# Design review: an antibody Fv against a PTS EIIA type-4 domain protein

The starting design is an antibody Fv modelled against a helix and nearby loops of its target, a PTS EIIA type-4 domain-containing protein from Bacillota. The target sequence may cover only one domain of that protein.

Target: MEKRTIIACHGWLAEGFKSSLNLIVGEIPNLQTLNCFVTPEFDIEKSVEKIFSEPDIKNFDIYVFTDIMGGSVNNAFVKQLEKHSFHLFTNINLAMLIDHFLSHEDAEKLFEKIEKGEFRQIFCNHLLHDSSKWSVDDI

Starting design: VH: EVQLQQSGAELVRAGSSVKMSCKASGYTFTDFNMNWVKQRPGQGLEWIGYINPRKGKTKYNEKFKGKTTLTVDKSSSTAYMQLRSLTSEDSAVYFCARSNGNTRYLAMAYWGQGTTLTVSS VL: DIQMTQTTSSLSASLGDRVTISCRASQDVLFNLNWYQQKPDGTVKLLIYYLNILKSGVPSRFSGSGSGTDYSLTISNLEQEDIATYFCQQNFRGPVTFGGGTKLEIK

Folding the sequences together gives this model.
Amino acid sequence: MEKRTIIACHGWLAEGFKSSLNLIVGEIPNLQTLNCFVTPEFDIEKSVEKIFSEPDIKNFDIYVFTDIMGGSVNNAFVKQLEKHSFHLFTNINLAMLIDHFLSHEDAEKLFEKIEKGEFRQIFCNHLLHDSSKWSVDDI
Amino acid sequence: EVQLQQSGAELVRAGSSVKMSCKASGYTFTDFNMNWVKQRPGQGLEWIGYINPRKGKTKYNEKFKGKTTLTVDKSSSTAYMQLRSLTSEDSAVYFCARSNGNTRYLAMAYWGQGTTLTVSS
Amino acid sequence: DIQMTQTTSSLSASLGDRVTISCRASQDVLFNLNWYQQKPDGTVKLLIYYLNILKSGVPSRFSGSGSGTDYSLTISNLEQEDIATYFCQQNFRGPVTFGGGTKLEIK
């Protein structure tokens, strides 16, 4: 089943992700961005419902990436899980998105990578050293 | 309307096996995982595992590995749970419950009515 | 495994009361916290998922909240039909686990 990816974020962030992905990965088929709340007329619930009402939507293995866990964009997609089958991710970053497009792996593998912390934030002021020398004072 | 209809009560001897069913309607059966949950009398709820009906992939609570087998019949939209080597500790009500999707560990949005299993010596 | 604890096993309240049922997780489960209602006839229904989203058809008098490891279900105008046992449940990591339940009775 062919993949379809939706990146949905507040403001123009989803378009920014698409711009960076095009630079790093190249042209990406079946990628849709949803740039939420950029106009006063924007309605997140209606926009999300429209996506899942498209006649061909059931032909895809659908991946949705949202910006903020528990935010309005994330919650609007979570509510759709009652009626539709898709893979929903949040608190996304560019490394996770690059992996999604390049690995050609299923959603279960992406969940495993997230659980292992493969896309976690790093505090670089305390760069990794020989683990045999680690102590509380190094942090 | 989403409905889960479970098979009737079972009275079985210790040491035997039982297979109970959960017939689904009102949605695309292969789009959502089917979970199974145990409730002993006067006790809380215990998750047994789920089956992905599209691929037949299962995930079991470690406590129930070796005790249970989850299967599906796509053509009849029916999920099955088999319990083997029955003891009195297996006497319980067993629920099937449909999750909110076909990936890991989603909320269980719709529940069957439960099947009562009584294991006699 | 993530352990879910509901220390209050039984709770009595009057019709019209605001009732809060508590649940504690052995670690932060973020938004991966759900609430289920089991009626006296044994029927189980999902009330709240993703911490605070009401399942379709659930009355607005039910609400969910939490932060850290402490989670609450609130009923803001207790009705006769709310006599039930309430279970919290985490779906952050496998195995999925439930709290022990809180039986709600009306005086």

Every structure and binding outcome here is computed rather than measured. Binder residues are marked HC (heavy chain) or LC (light chain), and residues with no chain mark belong to the target. Numbering runs sequentially along each chain and follows no antibody scheme.

The light chain covers the helix: LC Tyr49, LC Tyr50 and LC Ile53 gather around Val78. LC Tyr50 hydrogen-bonds to Asn74, while LC Tyr49 and LC Ser56 bond to Glu82. LC Leu30 and LC Phe31 rest against the Met69 loop.

The heavy chain takes the end of the helix and the stretch beyond. HC Asn100 lies against Leu81, HC Arg98 bonds to the backbone of Glu82, HC Phe32 meets His84, and the HC Asp31 backbone bonds to Ser85. HC Thr103 contacts His87 and Phe111, and HC Arg104 forms salt bridges with Glu108 and Glu115. Each variant is compared with its parent, the best design up to that point.

1. HC F32W, HC N100T and LC F31Q together have a negative predicted effect. HC Trp32 keeps the His84 contact and adds Lys83, HC Thr100 stays on Leu81, and LC Gln31 still covers Met69 and Gly70. The losses lie elsewhere: HC Arg98 gives up its bond to Glu82, HC Asp31 its packing against Ser85, and HC Thr103 its contact with Phe111. The larger indole may displace its neighbours, but no single mutation can be blamed. The starting design remains the parent.

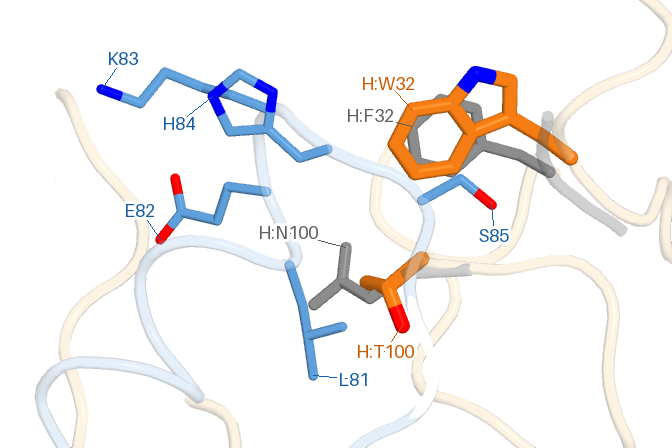
HC F32W and HC N100T, with old side chains in gray, new ones in orange, and target Leu81, Glu82, Lys83, His84 and Ser85 in blue. Here and below, any dashes link polar atoms that lie close in one sampled model; only those that persist from model to model count as bonds in the text.

2. With LC I53M, in CDR-L2, predicted affinity decreases. Methionine touches Asn75, Val78 and Lys79 as isoleucine does, while HC Thr103 loses Phe111. A compact, branched side chain may fit this helical surface better than a long, flexible one. The mutation is dropped.

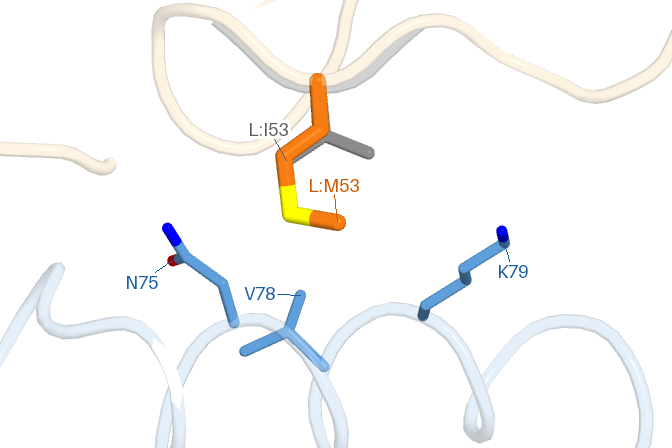
LC I53M beside target Asn75, Val78 and Lys79.

3. The LC K55N variant is less likely to bind, by the model. Both side chains only graze Glu82 from CDR-L2. Farther off, LC Arg93 gains a salt bridge with Glu115, but HC Asp31 loses its hold on Ser85 and HC Phe32 leaves His84. These heavy-chain losses may outweigh the new ion pair, and the parent stands.

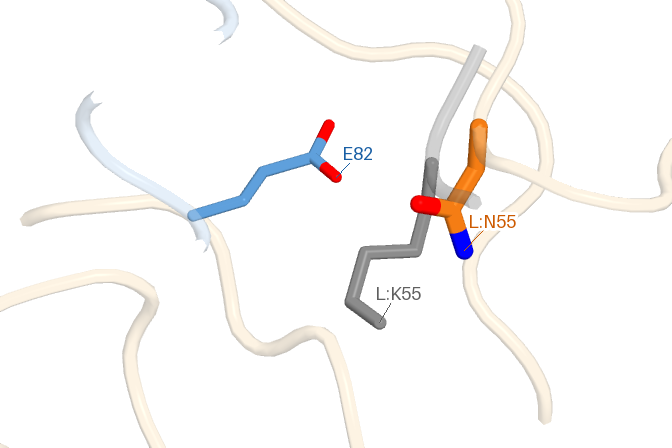
LC K55N near target Glu82.

4. Combining HC N100L, HC R104G and LC N32F is predicted to be advantageous. In CDR-H3, HC Leu100 keeps the Leu81 contact and extends to Glu82, plausibly offering a better nonpolar match than asparagine. HC Gly104 gives up the arginine's salt bridges and only brushes Phe111, but both glutamates find other partners: HC Lys57 lies against Glu108 and LC Arg93 pairs with Glu115. HC Thr103 trades Phe111 for Ala107, and HC Phe32 leaves His84. LC position 32 has no steady target contact before or after. The credit cannot be divided, and all three mutations enter the new parent.

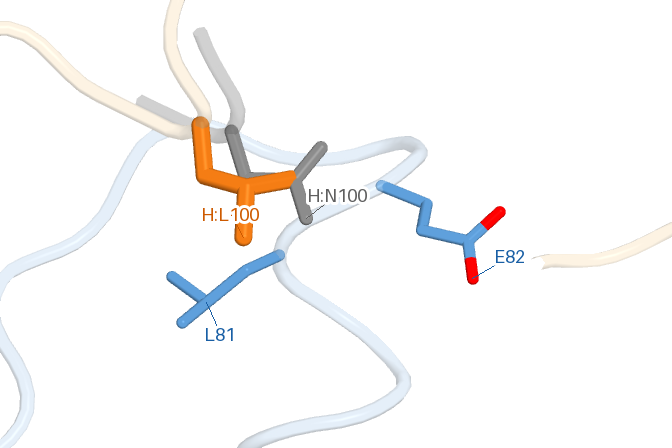
HC N100L with target Leu81 and Glu82.

5. HC K55H, LC Y50I and LC L54R together are predicted to be severely damaging. LC Ile50 keeps Val78 but loses the tyrosine's hydrogen bond and packing with Asn74. HC His55 loses a marginal contact with Asp106, and LC position 54 stays at the fringe of Glu82. HC Lys57 also separates from Glu108, although HC Tyr50 bonds to that residue and HC Tyr105 reaches Phe111. Losing Asn74 is a plausible cause, though this variant does not isolate it. None of the mutations is kept.

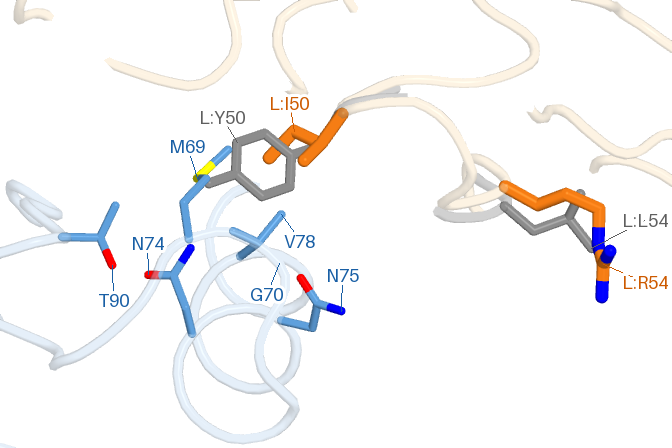
LC Y50I and LC L54R with target Met69, Gly70, Asn74, Asn75, Val78 and Thr90.

6. LC I53F is inferior to the parent by the score. The ring meets the same Asn75, Val78 and Lys79, but LC Tyr49 loses its bond to Glu82, HC Leu100 leaves Leu81, and LC Arg93 parts from Glu115. An LC Lys55 salt bridge to Glu82 and an HC Tyr105 contact with Phe111 appear. The extra bulk may alter how the Fv sits on the helix, and isoleucine stays.

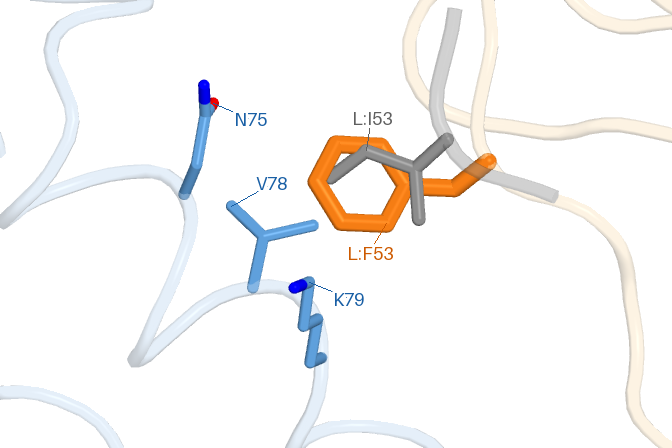
LC I53F against target Asn75, Val78 and Lys79.

7. LC F31M, in CDR-L1, is predicted to be tolerated, with about the same result as the parent. Methionine covers Met69 and Gly70 as phenylalanine does, suggesting that this contact does not require an aromatic ring. The parent is retained.

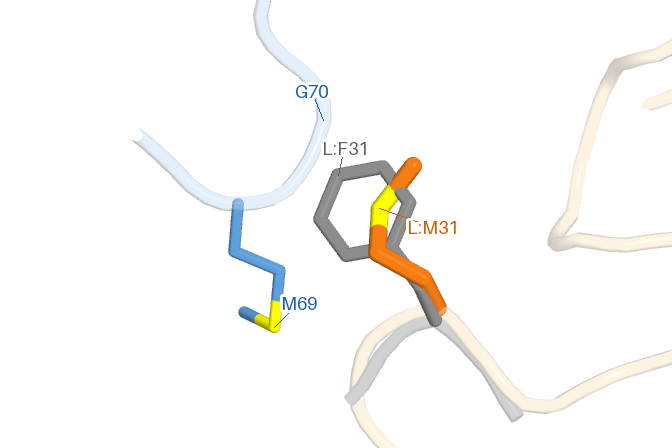
LC F31M beside target Met69 and Gly70.

8. HC Y110T leaves predicted affinity essentially unchanged. The tyrosine, at the end of CDR-H3, only skims Glu82, and threonine makes no steady contact, so there seems to be little to lose. The mutation is not carried forward.

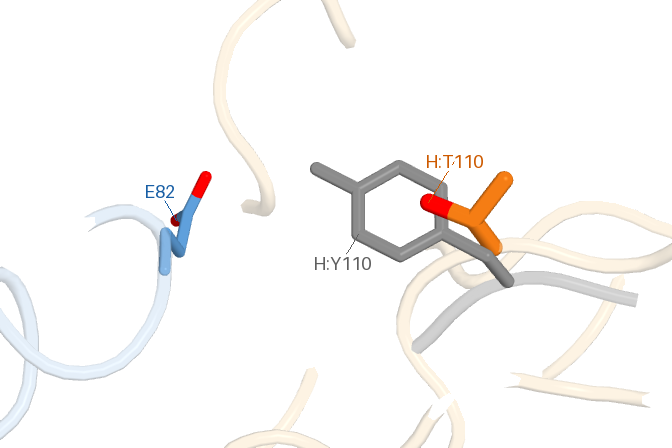
HC Y110T near target Glu82.

9. For LC G94L, in CDR-L3, the predicted effect is positive. Neither glycine nor leucine has a steady target contact, and the interface changes appear on the heavy chain. HC Asn102 gains a hydrogen bond to Ser85, HC Thr103 settles against His87, and HC Tyr105 against Leu81. HC Thr103 leaves Ala107, while HC Lys57 loses its packing with Glu108 but keeps the salt bridge. Leucine may stiffen its loop or support neighbouring CDR-H3, though the contacts do not establish how it acts. This variant becomes the parent.

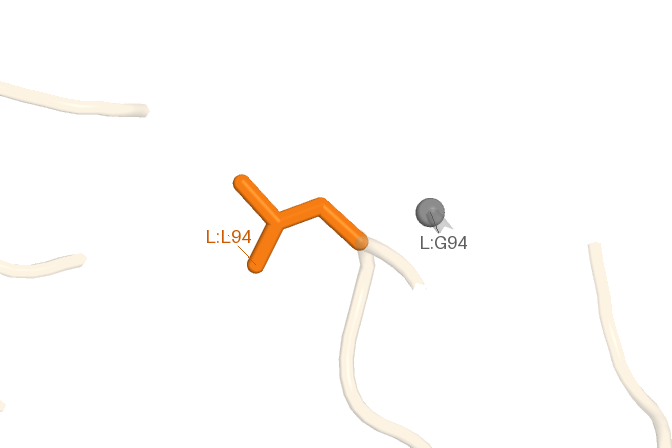
LC G94L, with no target residue close enough to be drawn.

10. Predicted affinity decreases sharply with HC K57R, LC L30F and LC Y49D. HC Arg57 preserves the Glu108 salt bridge, and LC Phe30 stays on Met69. At framework position LC 49, however, a tyrosine that lies across Val78 and Glu82 and bonds to the latter becomes an aspartate that hardly reaches Val78. LC Ser56 also loses its bonds to Glu82, which now takes a hydrogen bond from HC Tyr110 and a salt bridge from LC Lys55. Removing the ring and placing a negative charge near Glu82 is the likeliest explanation, though it is not tested alone. The parent is unchanged.

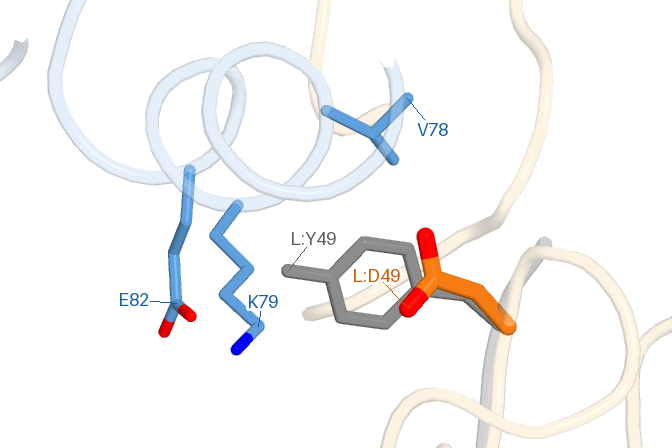
LC Y49D with target Val78, Lys79 and Glu82.

11. LC I53F, now made in the parent carrying LC Leu94, has a strongly negative predicted effect. Phenylalanine again keeps the isoleucine's partners on the helix. This time LC Tyr50 loses its packing against Asn74, HC Asn102 its bond to Ser85, and HC Tyr105 its contact with Leu81. A setback in both backgrounds suggests that the ring is too bulky for this site. It is again discarded.

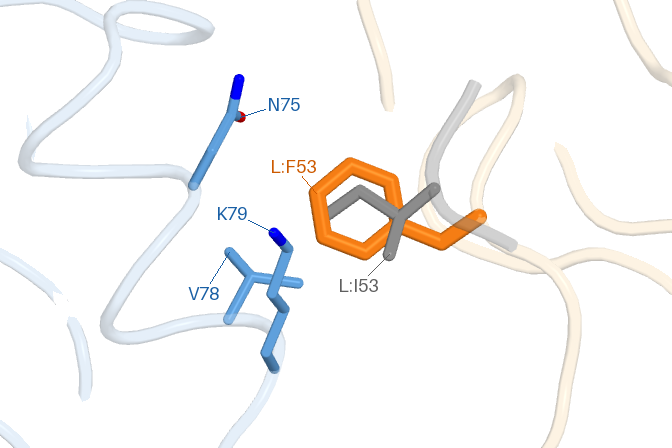
LC I53F alongside target Asn75, Val78 and Lys79.

12. HC F32Y, in CDR-H1, makes the Fv less likely to bind, by the model. In this parent the phenylalanine rests on Lys83, whereas tyrosine makes only glancing contacts from Leu81 through Ser85. HC Arg98 also loses its bond to the Glu82 backbone. The added hydroxyl may shift the ring without finding a partner of its own. Phenylalanine is kept.

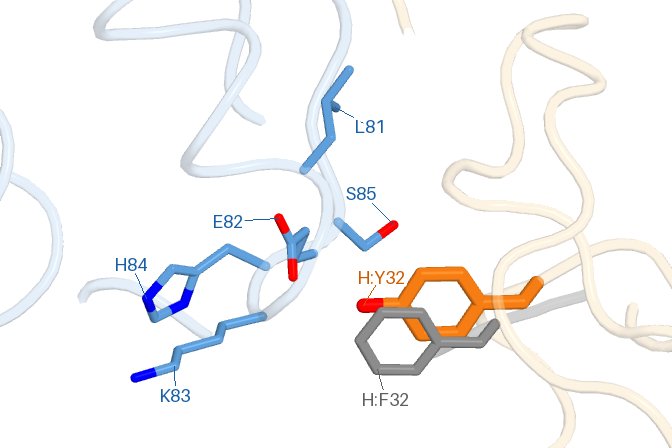
HC F32Y with target Leu81, Glu82, Lys83, His84 and Ser85.

13. LC L30G is about level with the parent by the score. Glycine gives up the leucine's contact with Met69, and LC Lys55 no longer lies against Glu82. LC Phe32 now reaches Met69, which may compensate from within the same loop. The parent keeps its leucine.

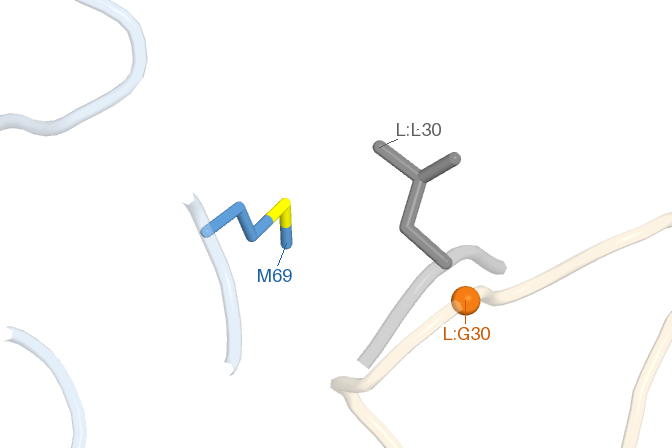
LC L30G near target Met69.

14. LC Y50M is predicted to be highly damaging. Methionine keeps Val78 and adds Met69, but loses both the hydrogen bond and the packing with Asn74. LC Leu30 comes off Met69, and HC Tyr105 off Leu81. This single mutation supports the reading of variant 5: nonpolar contact with Val78 appears insufficient without the tyrosine's hold on Asn74. The mutation is not adopted.

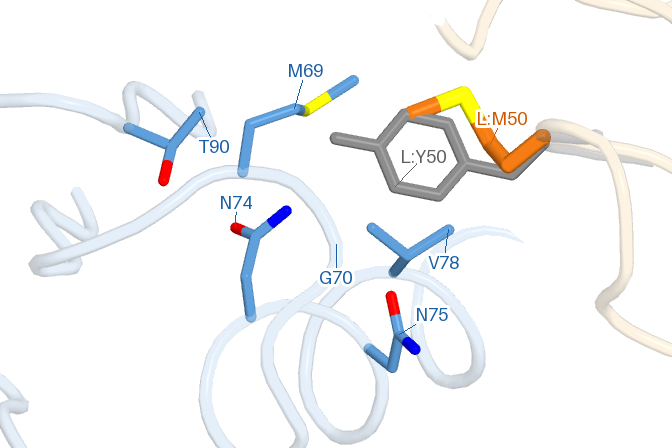
LC Y50M with target Met69, Gly70, Asn74, Asn75, Val78 and Thr90.

The best design overall is variant 9, which carries HC N100L, HC R104G, LC N32F and LC G94L. It is superior to the starting design by the score, and its interface is predicted with confidence.

Final design: VH: EVQLQQSGAELVRAGSSVKMSCKASGYTFTDFNMNWVKQRPGQGLEWIGYINPRKGKTKYNEKFKGKTTLTVDKSSSTAYMQLRSLTSEDSAVYFCARSLGNTGYLAMAYWGQGTTLTVSS VL: DIQMTQTTSSLSASLGDRVTISCRASQDVLFFLNWYQQKPDGTVKLLIYYLNILKSGVPSRFSGSGSGTDYSLTISNLEQEDIATYFCQQNFRLPVTFGGGTKLEIK

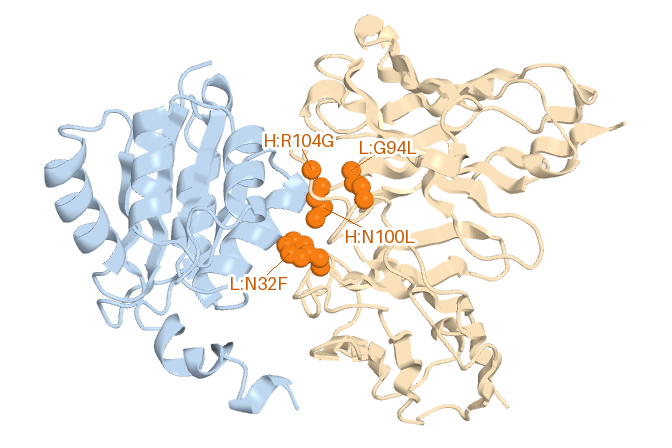
The whole final complex, with the target in pale blue, the binder in pale orange, and side chains that differ from the start as orange spheres.

The predictions favor a binder that holds the helix from Asn74 to Glu82. Tyrosines suit LC 49 and LC 50, where they combine packing on Val78 with hydrogen bonds to Glu82 and Asn74, respectively. LC 53 prefers compact isoleucine, and LC Lys55, LC Ser56 and HC Arg98 complete the surroundings of Glu82. On the heavy chain, the favored arrangement puts HC Leu100 and HC Tyr105 against Leu81, HC Phe32 against Lys83, and the small polar HC Asn102 and HC Thr103 along Ser85 to His87. Basic side chains at HC 57 and LC 93 meet Glu108 and Glu115. Leucine is favored over glycine at LC 94 even without a steady target contact.

LC 30, LC 31 and HC 110 each tolerate the replacement tested alone. The predictions argue against methionine or phenylalanine at LC 53, a purely nonpolar replacement at LC 50, asparagine at LC 55 and tyrosine at HC 32. On the weaker evidence of a combined variant, they also disfavor an acidic side chain at LC 49, next to Glu82.